Q: Which surface of the target does the binder cover? The target is a crossover junction endodeoxyribonuclease from Sulfurihydrogenibium, perhaps one domain of it, and the binder is a nanobody. Residues are numbered sequentially along each chain shown.
Target sequence: MIVLSVDPSASKTGYVVADVLEEKVDLLEYGTINLKGKKNHLEILYRELEEKIKNFQVDTVLLETPFYSINAQTLIKLGEVRGVVILLTQIYKLKLFQYTPAEVKISVTGYGRSSKEEVINMVNRLFDLNLDDSDIADALAILYCHTLKRIEV
Starting nanobody: QVQLVETGGGLVQAGGSLRLSCAASGNTSSIKFMGWYRQAPGKQRELVAAITSKGDTYYADSVQGRFTISRDNAKNAVYLQMNSLTPEDTAVYFCNAVVRLSPTTTTIKIYWGQGTQVTVSS

Backbone model:
């Protein structure tokens, strides 16, 4: 399956495109989409992700659920960005999986409230990378969580 | 290509100790990461401890200071020494291995063992 993992943000969205076949994970592309300060940021996000869906023939999208203790203005903006991603899954008939932040962190570090540094460090060990970008690392953590959930008892 | 076999599970009383072993066979030369995970009934599988091919170790907070991961390169084996066990440590324990298939790509392959039951009675 071709998976698009997205860590949506109103300022900088991290993403990973991967080919997941049984126990094999092939990272095809990863990066960030810079939305900060752009009037048409939702359109930019839509078009960037749509291009990846088409070019890689994505069939599955992964998201993290929001953490509801953030302020209302930030939550509204996050909801708008997440809405773009969810709309794309409906237009293109993609499978959508969502995981809580605790589920993602438990999968990667064994602790549901681990720090961003701990997540980055473990993602780098798991994927044999040397990332310093937390948005890309969070998208990879969501991907790894998905691989564990597919094999659970 | 890689097969993992866990041994050493069993029944132990609280405060006791167990040692788990994970033997890797097959094309083991490209293993970059080996980890121990556990899954209790009704819970998700969680990382417990890990060791890289360079010897870097990691421990989940819940086991720090009680568990020790170690590696025998000659036997392609990884061990988990579990001390001061409590009933919350009761789970099926799984070994995994992550192999990087090429130095020029970001392709990994994740192998899992069958699991071994650890039961800690009060």
């Amino acid at each position: 399956m071709i998976v698009l993992s997205v860590d949506p943000s109103a300022s900088k969205t991290g993403y990973v495109v991967a080919d997941v076949l049984e126990e094999k994970v092939d990272l095809l592309e990863y990066g960030t989409i810079n939305l900060k300060g752009k009037k048409n940021h939702l359109e930019i996000l839509y078009r960037e992700l749509e291009e990846k869906i088409k070019n890689f023939q994505v069939d599955t999208v992964l998201l993290e659920t929001p953490f509801y203790s953030i302020n209302a203005q930030t939550l509204i903006k996050l909801g708008e960005v997440r809405g773009v991603v969810i709309l794309l899954t409906q237009i293109y008939k993609l499978k959508l999986f969502q995981y809580t932040p605790a589920e993602v962190k438990i999968s990667v570090t064994g602790y549901g409230r681990s720090s961003k540094e701990e997540v980055i460090n473990m993602v780098n060990r798991l994927f044999d990378l040397n990332l310093d970008d937390s948005d890309i690392a969070d998208a990879l953590a969501i991907l790894y969580c998905h691989t564990l959930k597919r094999i659970e008892v | 290509q890689v097969q993992l076999v866990e041994t050493g599970g069993g029944l132990v009383q609280a405060g006791g100790s167990l040692r788990l072993s994970c033997a890797a066979s097959g094309n083991t030369s490209s293993i970059k990461f080996m980890g121990w995970y556990r899954q209790a009934p009704g819970k998700q599988r969680e990382l417990v401890a890990a060791i890289t091919s360079k010897g870097d170790t990691y421990y989940a907070d819940s086991v720090q200071g009680r568990f020790t991961i170690s590696r025998d390169n000659a036997k392609n084996a990884v061990y988990l020494q579990m001390n001061s066990l409590t009933p919350e440590d009761t789970a099926v324990y799984f070994c995994n291995a992550v192999v990087r298939l090429s130095p020029t790509t970001t392709t990994i392959k994740i192998y899992w063992g069958q699991g071994t039951q650890v039961t800690v009675s009060s």

A: It covers a surface built from an edge strand and several helices. The target's strand Lys24-Leu27 lines up with the nanobody's CDR3, where Ile108 pairs backbone to backbone with Val25. Beside it lies a greasy patch, Met122, Leu126 and Phe127, with Arg125 and Asp128 adding charge. Phe33 of CDR1 sits on that patch, Tyr58 of CDR2 reaches Thr109, and framework residues Tyr37, Gln44 and Trp112 cover the helices around Ile106, Tyr144 and Leu148. Structures and binding outcomes here are all computed; none has been measured.

Q: The starting nanobody is the first template. Rank F33T, in CDR1, against it: which binds the target more strongly?

A: The template is predicted to bind more strongly. Its Phe33 packs on the target's Met122, Arg125 and Leu126. Thr33 gives up that packing for a side-chain hydrogen bond to the backbone of Arg125. Threonine is smaller and more polar, so it probably covers the greasy patch less well. The template stays.

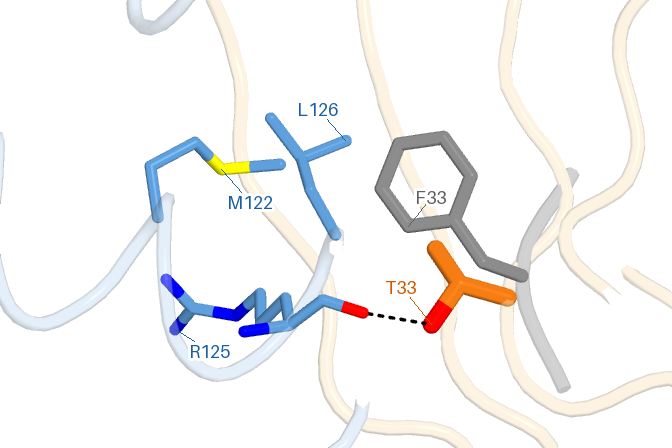
F33T in close-up, with the old side chain in gray, the new one in orange and the target's Met122, Arg125 and Leu126 in blue. In every panel, a dashed line is a polar contact in that particular model; the text goes by what most predictions agree on, which may be fewer bonds.

Q: Is predicted binding impaired by K32Y, Y58Q and I110Y together, one mutation each in CDR1, CDR2 and CDR3?

A: Yes, severely, so the template is kept. Tyr58 had hydrogen-bonded to the backbone of the target's Thr109 and packed on Thr109 and Met122; Gln58 keeps only Met122. The other two gain contacts: Tyr32 and Tyr110 each hydrogen-bond to the backbone of Leu126, and Tyr110 adds packing on Glu23 and Val25 while keeping Ile110's contacts. The lost Thr109 contact may matter, but this design can't separate the three mutations.

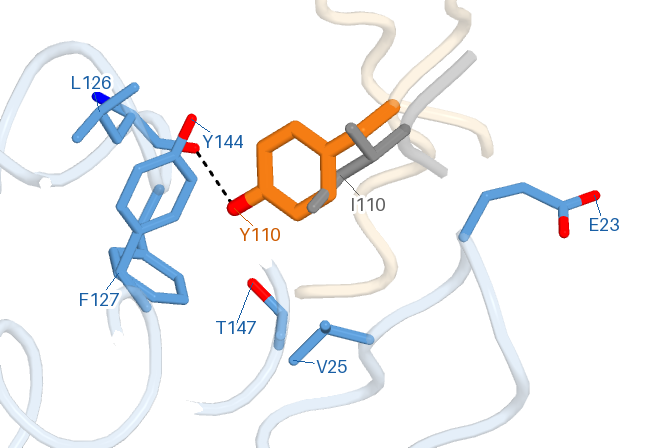
I110Y in close-up, with the target's Glu23, Val25, Leu126, Phe127, Tyr144 and Thr147.

Q: Is the variant with F33Y, Y58N and V98F, the last of these in CDR3, a stronger binder than the template?

A: No, it is predicted to be far weaker, and the template stands. Phe33 and Tyr58 have the contacts already described, while Val98 only grazes the target's Leu126. The model gives no reliable placement for the new side chains, so the contacts can't explain the drop or say which mutation causes it.

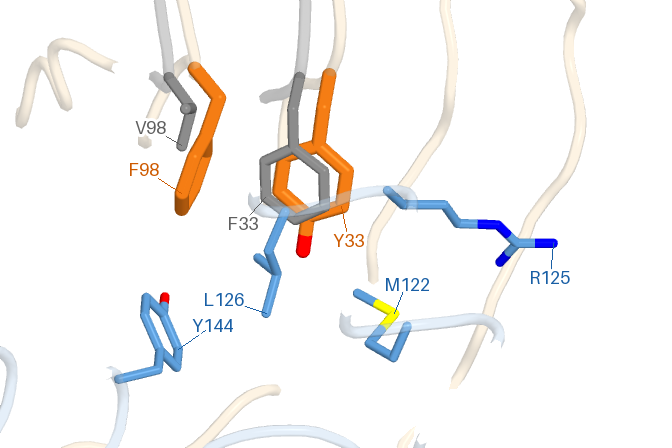
F33Y and V98F in close-up, with the target's Met122, Arg125, Leu126 and Tyr144.

Q: Rank F33L, I108T and K109N, made together, against the template: which binds more strongly?

A: Neither; the model rates them about equal, and the template is retained. Leu33 still packs on the target's Arg125 and Leu126 but loses Met122. Thr108 keeps the backbone pairing with Val25 but loses Ile108's packing on Val25 and Phe127. Asn109 keeps Lys109's contact with Lys24 and drops the one with Glu23. Elsewhere, Arg100 gains a hydrogen bond to the backbone of Phe127, and Thr106 gains one to Asp26. These gains may offset the losses, though the individual effects stay hidden.

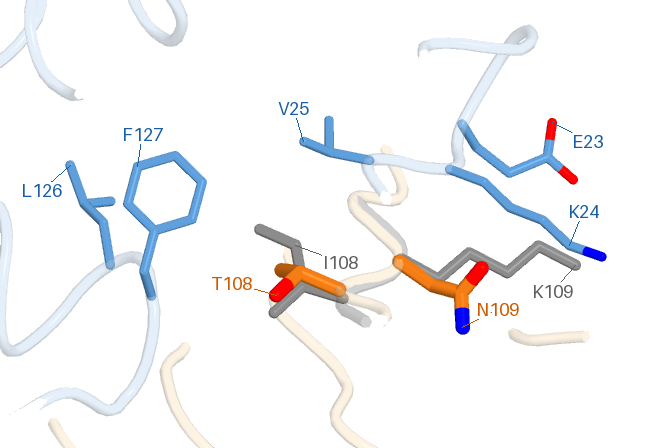
I108T and K109N in close-up, with the target's Glu23, Lys24, Val25, Leu126 and Phe127.

Q: Is predicted binding impaired by V98I, a single mutation in CDR3?

A: Not at all; it is enhanced, and V98I joins the template. Val98 makes only marginal contact with the target's Leu126, whereas Ile98 packs firmly on it. The likely reason is size: isoleucine is slightly larger and just as greasy, so it can cover more of a greasy neighbor.

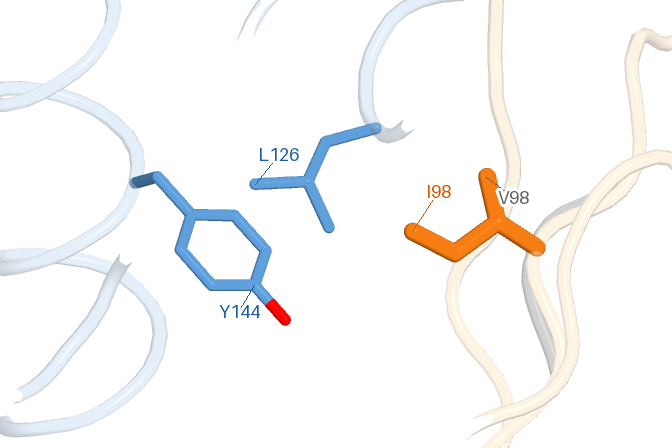
V98I in close-up, with the target's Leu126 and Tyr144.

Q: Is the I98F variant, with an aromatic ring at that same position, a stronger binder than the template?

A: No, it is predicted to be far weaker, so Ile98 stays. Phe98 packs on the target's Leu126, as Ile98 does, and on Tyr144 as well. But Asn96 loses its hydrogen bond to Tyr144, Thr52 loses Arg125, and Thr106 loses its backbone pairing with Leu27. The larger ring may be displacing its neighbors, at a cost its own contacts don't repay.

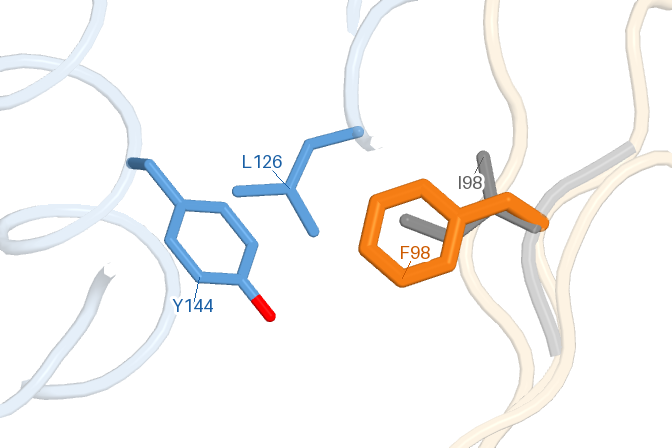
I98F in close-up, with the target's Leu126 and Tyr144.

Q: Rank Y58V, in CDR2, against the template: which binds the target more strongly?

A: The template, by a large predicted margin, and it remains in place. Val58 packs on the target's Met122 and Arg125 but loses both the packing on Thr109 and the hydrogen bond to its backbone. Valine's side chain can't hydrogen-bond, which probably accounts for much of the loss. Here the mutation stands alone, so the effect belongs to position 58.

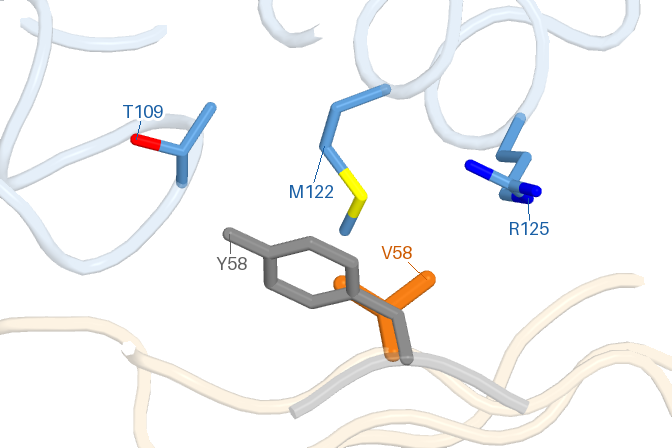
Y58V in close-up, with the target's Thr109, Met122 and Arg125.

Q: Is predicted binding impaired by T52N, also in CDR2?

A: No, it is preserved, with no gain to carry forward. Thr52 packs on the target's Arg125; Asn52 has no lasting contact. Nearby, the backbone of Thr57 picks up a hydrogen bond to Arg125, which may compensate. Thr106 also exchanges its side-chain hydrogen bond to the backbone of Leu27 for packing on Leu129.

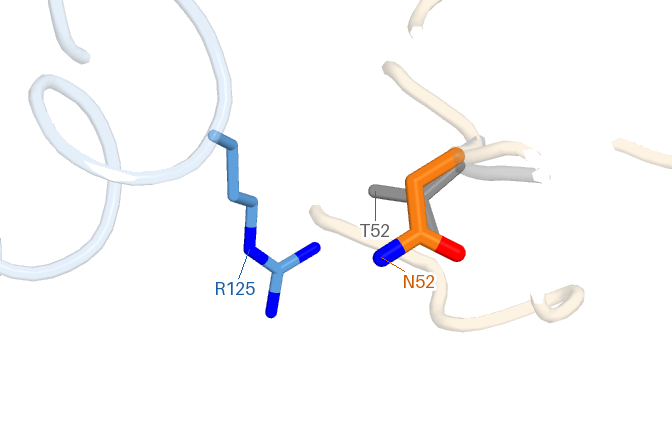
T52N in close-up, with the target's Arg125.

Q: Is the F33W variant, with a larger aromatic side chain in CDR1, a stronger binder than the template?

A: No, it is predicted to be far weaker, and Phe33 is kept. Trp33 packs on the same target residues as Phe33: Met122, Arg125 and Leu126. The contacts therefore don't explain the result. Tryptophan's extra bulk may fit poorly here, but that is only an inference.

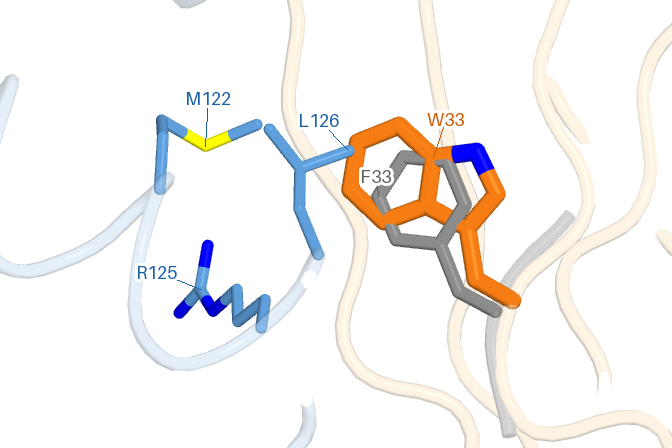
F33W in close-up, with the target's Met122, Arg125 and Leu126.

Q: Rank T107W, in CDR3, against the template: which binds more strongly?

A: Neither; they look equivalent in the model, and the template carries on. Thr107 packs on the target's Lys24 and Asp26 and hydrogen-bonds to Asp26. Trp107 keeps the packing but loses the hydrogen bond. The neighboring Thr106 then hydrogen-bonds to Asp26 but gives up its side-chain contacts with Leu27. This exchange may be why the change comes out neutral.

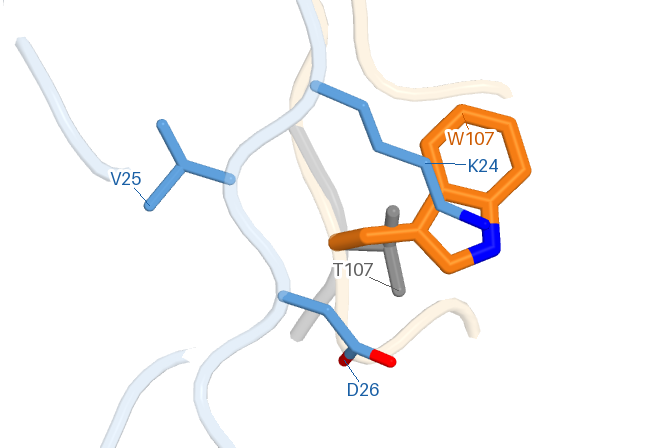
T107W in close-up, with the target's Lys24, Val25 and Asp26.

Q: Is predicted binding impaired by K32L, in CDR1?

A: Yes, it is impaired, so Lys32 stays. Both side chains pack on the target's Asp128, but lysine is positively charged and leucine is not. Losing a favorable charge beside an acidic residue is the likely cause. The nanobody's Asp61 also loses its contact with the target's Tyr111.

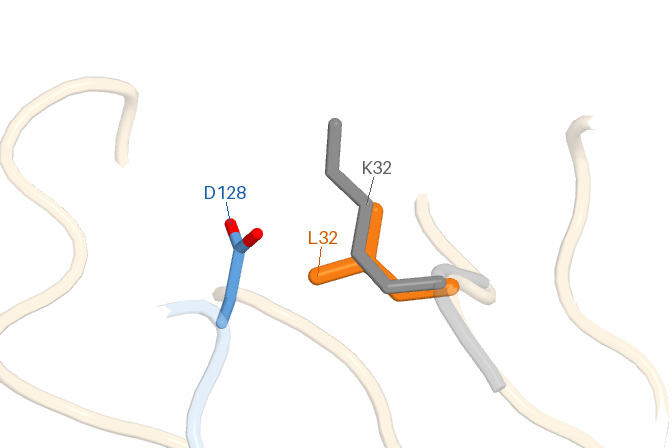
K32L in close-up, with the target's Asp128.

Q: Is the variant with D56W in CDR2 and R100N and I108R in CDR3 a stronger binder than the template?

A: No, it is predicted to be far weaker, and none of the three is kept. In the template, Asp56 forms a salt bridge with the target's Arg125, Arg100 forms one with Asp128, and Ile108 packs on Val25 and Phe127. The new side chains have no dependable modelled position. Removing two charge pairs and placing a charge against greasy residues could all hurt, but the shares can't be divided.

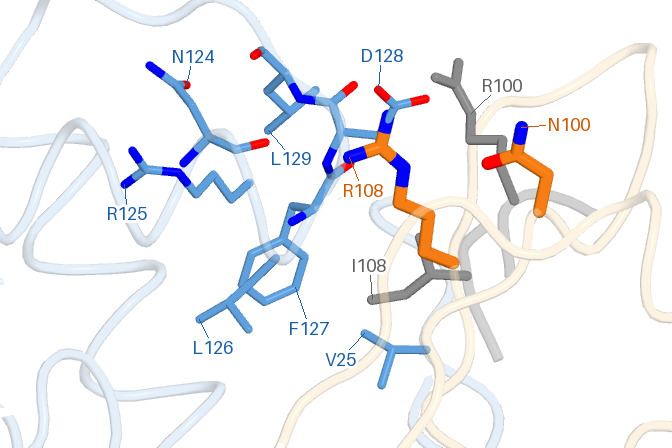
I108R and R100N laid onto the earlier design's pose, with the target's Val25, Asn124, Arg125, Leu126, Phe127, Asp128 and Leu129.

Q: Rank K109R, in CDR3, against the template: which binds the target more strongly?

A: The variant is predicted to be stronger, and K109R enters the template. Lys109 only brushes the target's Glu23 and Lys24, while Arg109 packs on both and forms a salt bridge with Glu23. That salt bridge plausibly drives the gain, even though Thr106 loses its backbone pairing with Leu27.

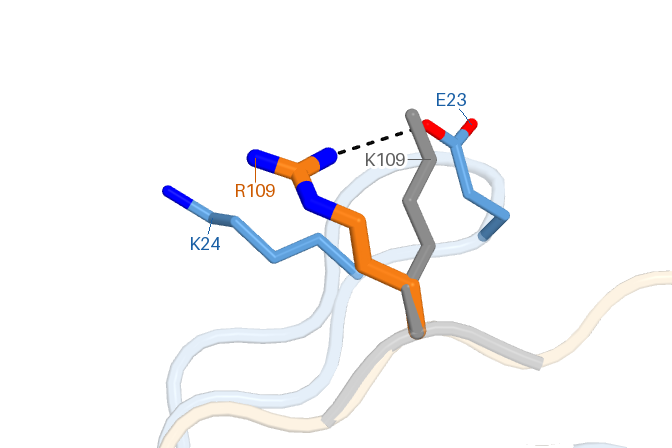
K109R in close-up, with the target's Glu23 and Lys24.

Q: Is predicted binding impaired by T57I and Y58H in CDR2 together with T106V in CDR3?

A: No, it is enhanced, and all three mutations are carried forward. His58 retains Tyr58's packing on the target's Thr109 and Met122 and its hydrogen bond to the Thr109 backbone. Ile57, like Thr57, barely meets Arg125. Val106 loses threonine's side-chain hydrogen bond to the Leu27 backbone, but pairs with Leu27 through its own backbone and packs on Leu27 and Leu129. Asp56 loses its salt bridge with Arg125. Val106's greasy contact may help, but the gain belongs to the trio.

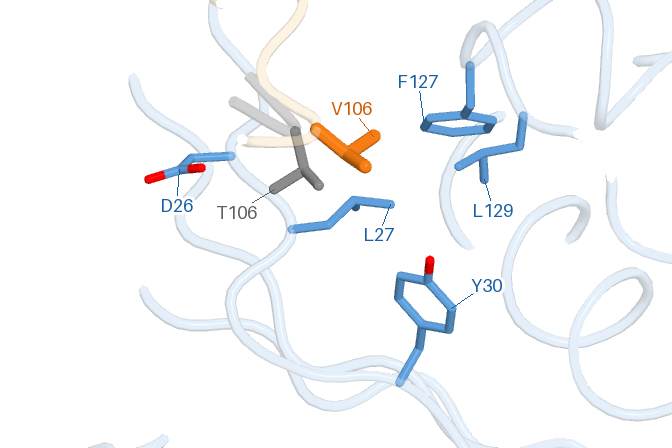
T106V in close-up, with the target's Asp26, Leu27, Tyr30, Phe127 and Leu129.

Q: Is the variant with Y59K in CDR2 and I98M and V106I in CDR3 a stronger binder than the template?

A: No, it is predicted to be weaker, and the template is unchanged. Ile106 reproduces Val106's contacts with the target's Leu27 and Leu129. Met98 touches Leu126 only loosely, where Ile98 packs on it, and Lys59 loses Tyr59's faint contact with Thr109. The weaker hold on Leu126 may contribute, but the mutations aren't tested separately.

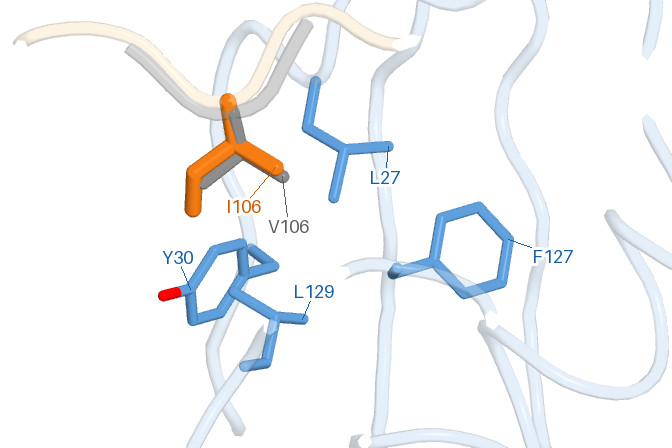
V106I in close-up, with the target's Leu27, Tyr30, Phe127 and Leu129.

Q: Which design is the overall best?

A: The one carrying V98I, K109R, T57I, Y58H and T106V. It is predicted to bind far more strongly than the starting nanobody.
Best design: QVQLVETGGGLVQAGGSLRLSCAASGNTSSIKFMGWYRQAPGKQRELVAAITSKGDIHYADSVQGRFTISRDNAKNAVYLQMNSLTPEDTAVYFCNAIVRLSPTTVTIRIYWGQGTQVTVSS

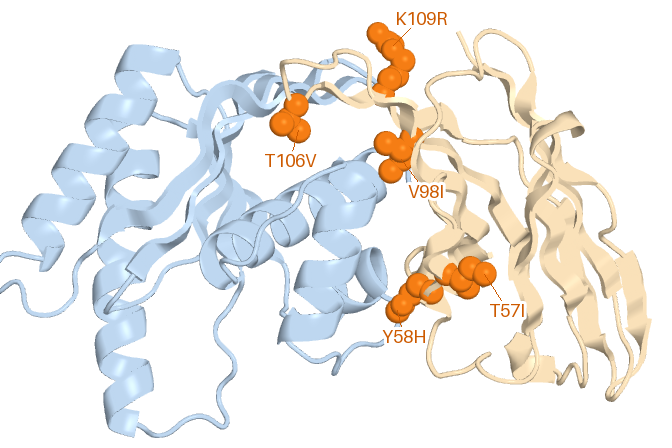
The whole complex, with the target in pale blue, the nanobody in pale orange and the side chains that differ from the start as orange spheres.

Q: What does this target want from a binder?

A: The predictions favor a snug, greasy center with matched charges around it. At position 33, phenylalanine suits the Met122-Leu126 patch; threonine and tryptophan each do worse alone, while leucine is tolerated in a combination. At 98, isoleucine beats valine, and phenylalanine is best avoided. Position 58 needs a side chain that packs on Thr109 and hydrogen-bonds to its backbone: tyrosine does so, histidine does in a winning trio, and valine fails.

Along the target's edge strand, arginine at 109 answers Glu23, and valine at 106 fits beside Leu27 and Leu129, though its own benefit is unproven. Lysine at 32 suits Asp128 better than leucine does. Keeping Arg100 opposite Asp128 also looks prudent, but its loss is tested only in a combination. Positions 52 and 107 tolerate the single changes tried. Above all, the predictions warn against judging by contact alone: a bulky ring can touch the right residues and still be expected to weaken binding.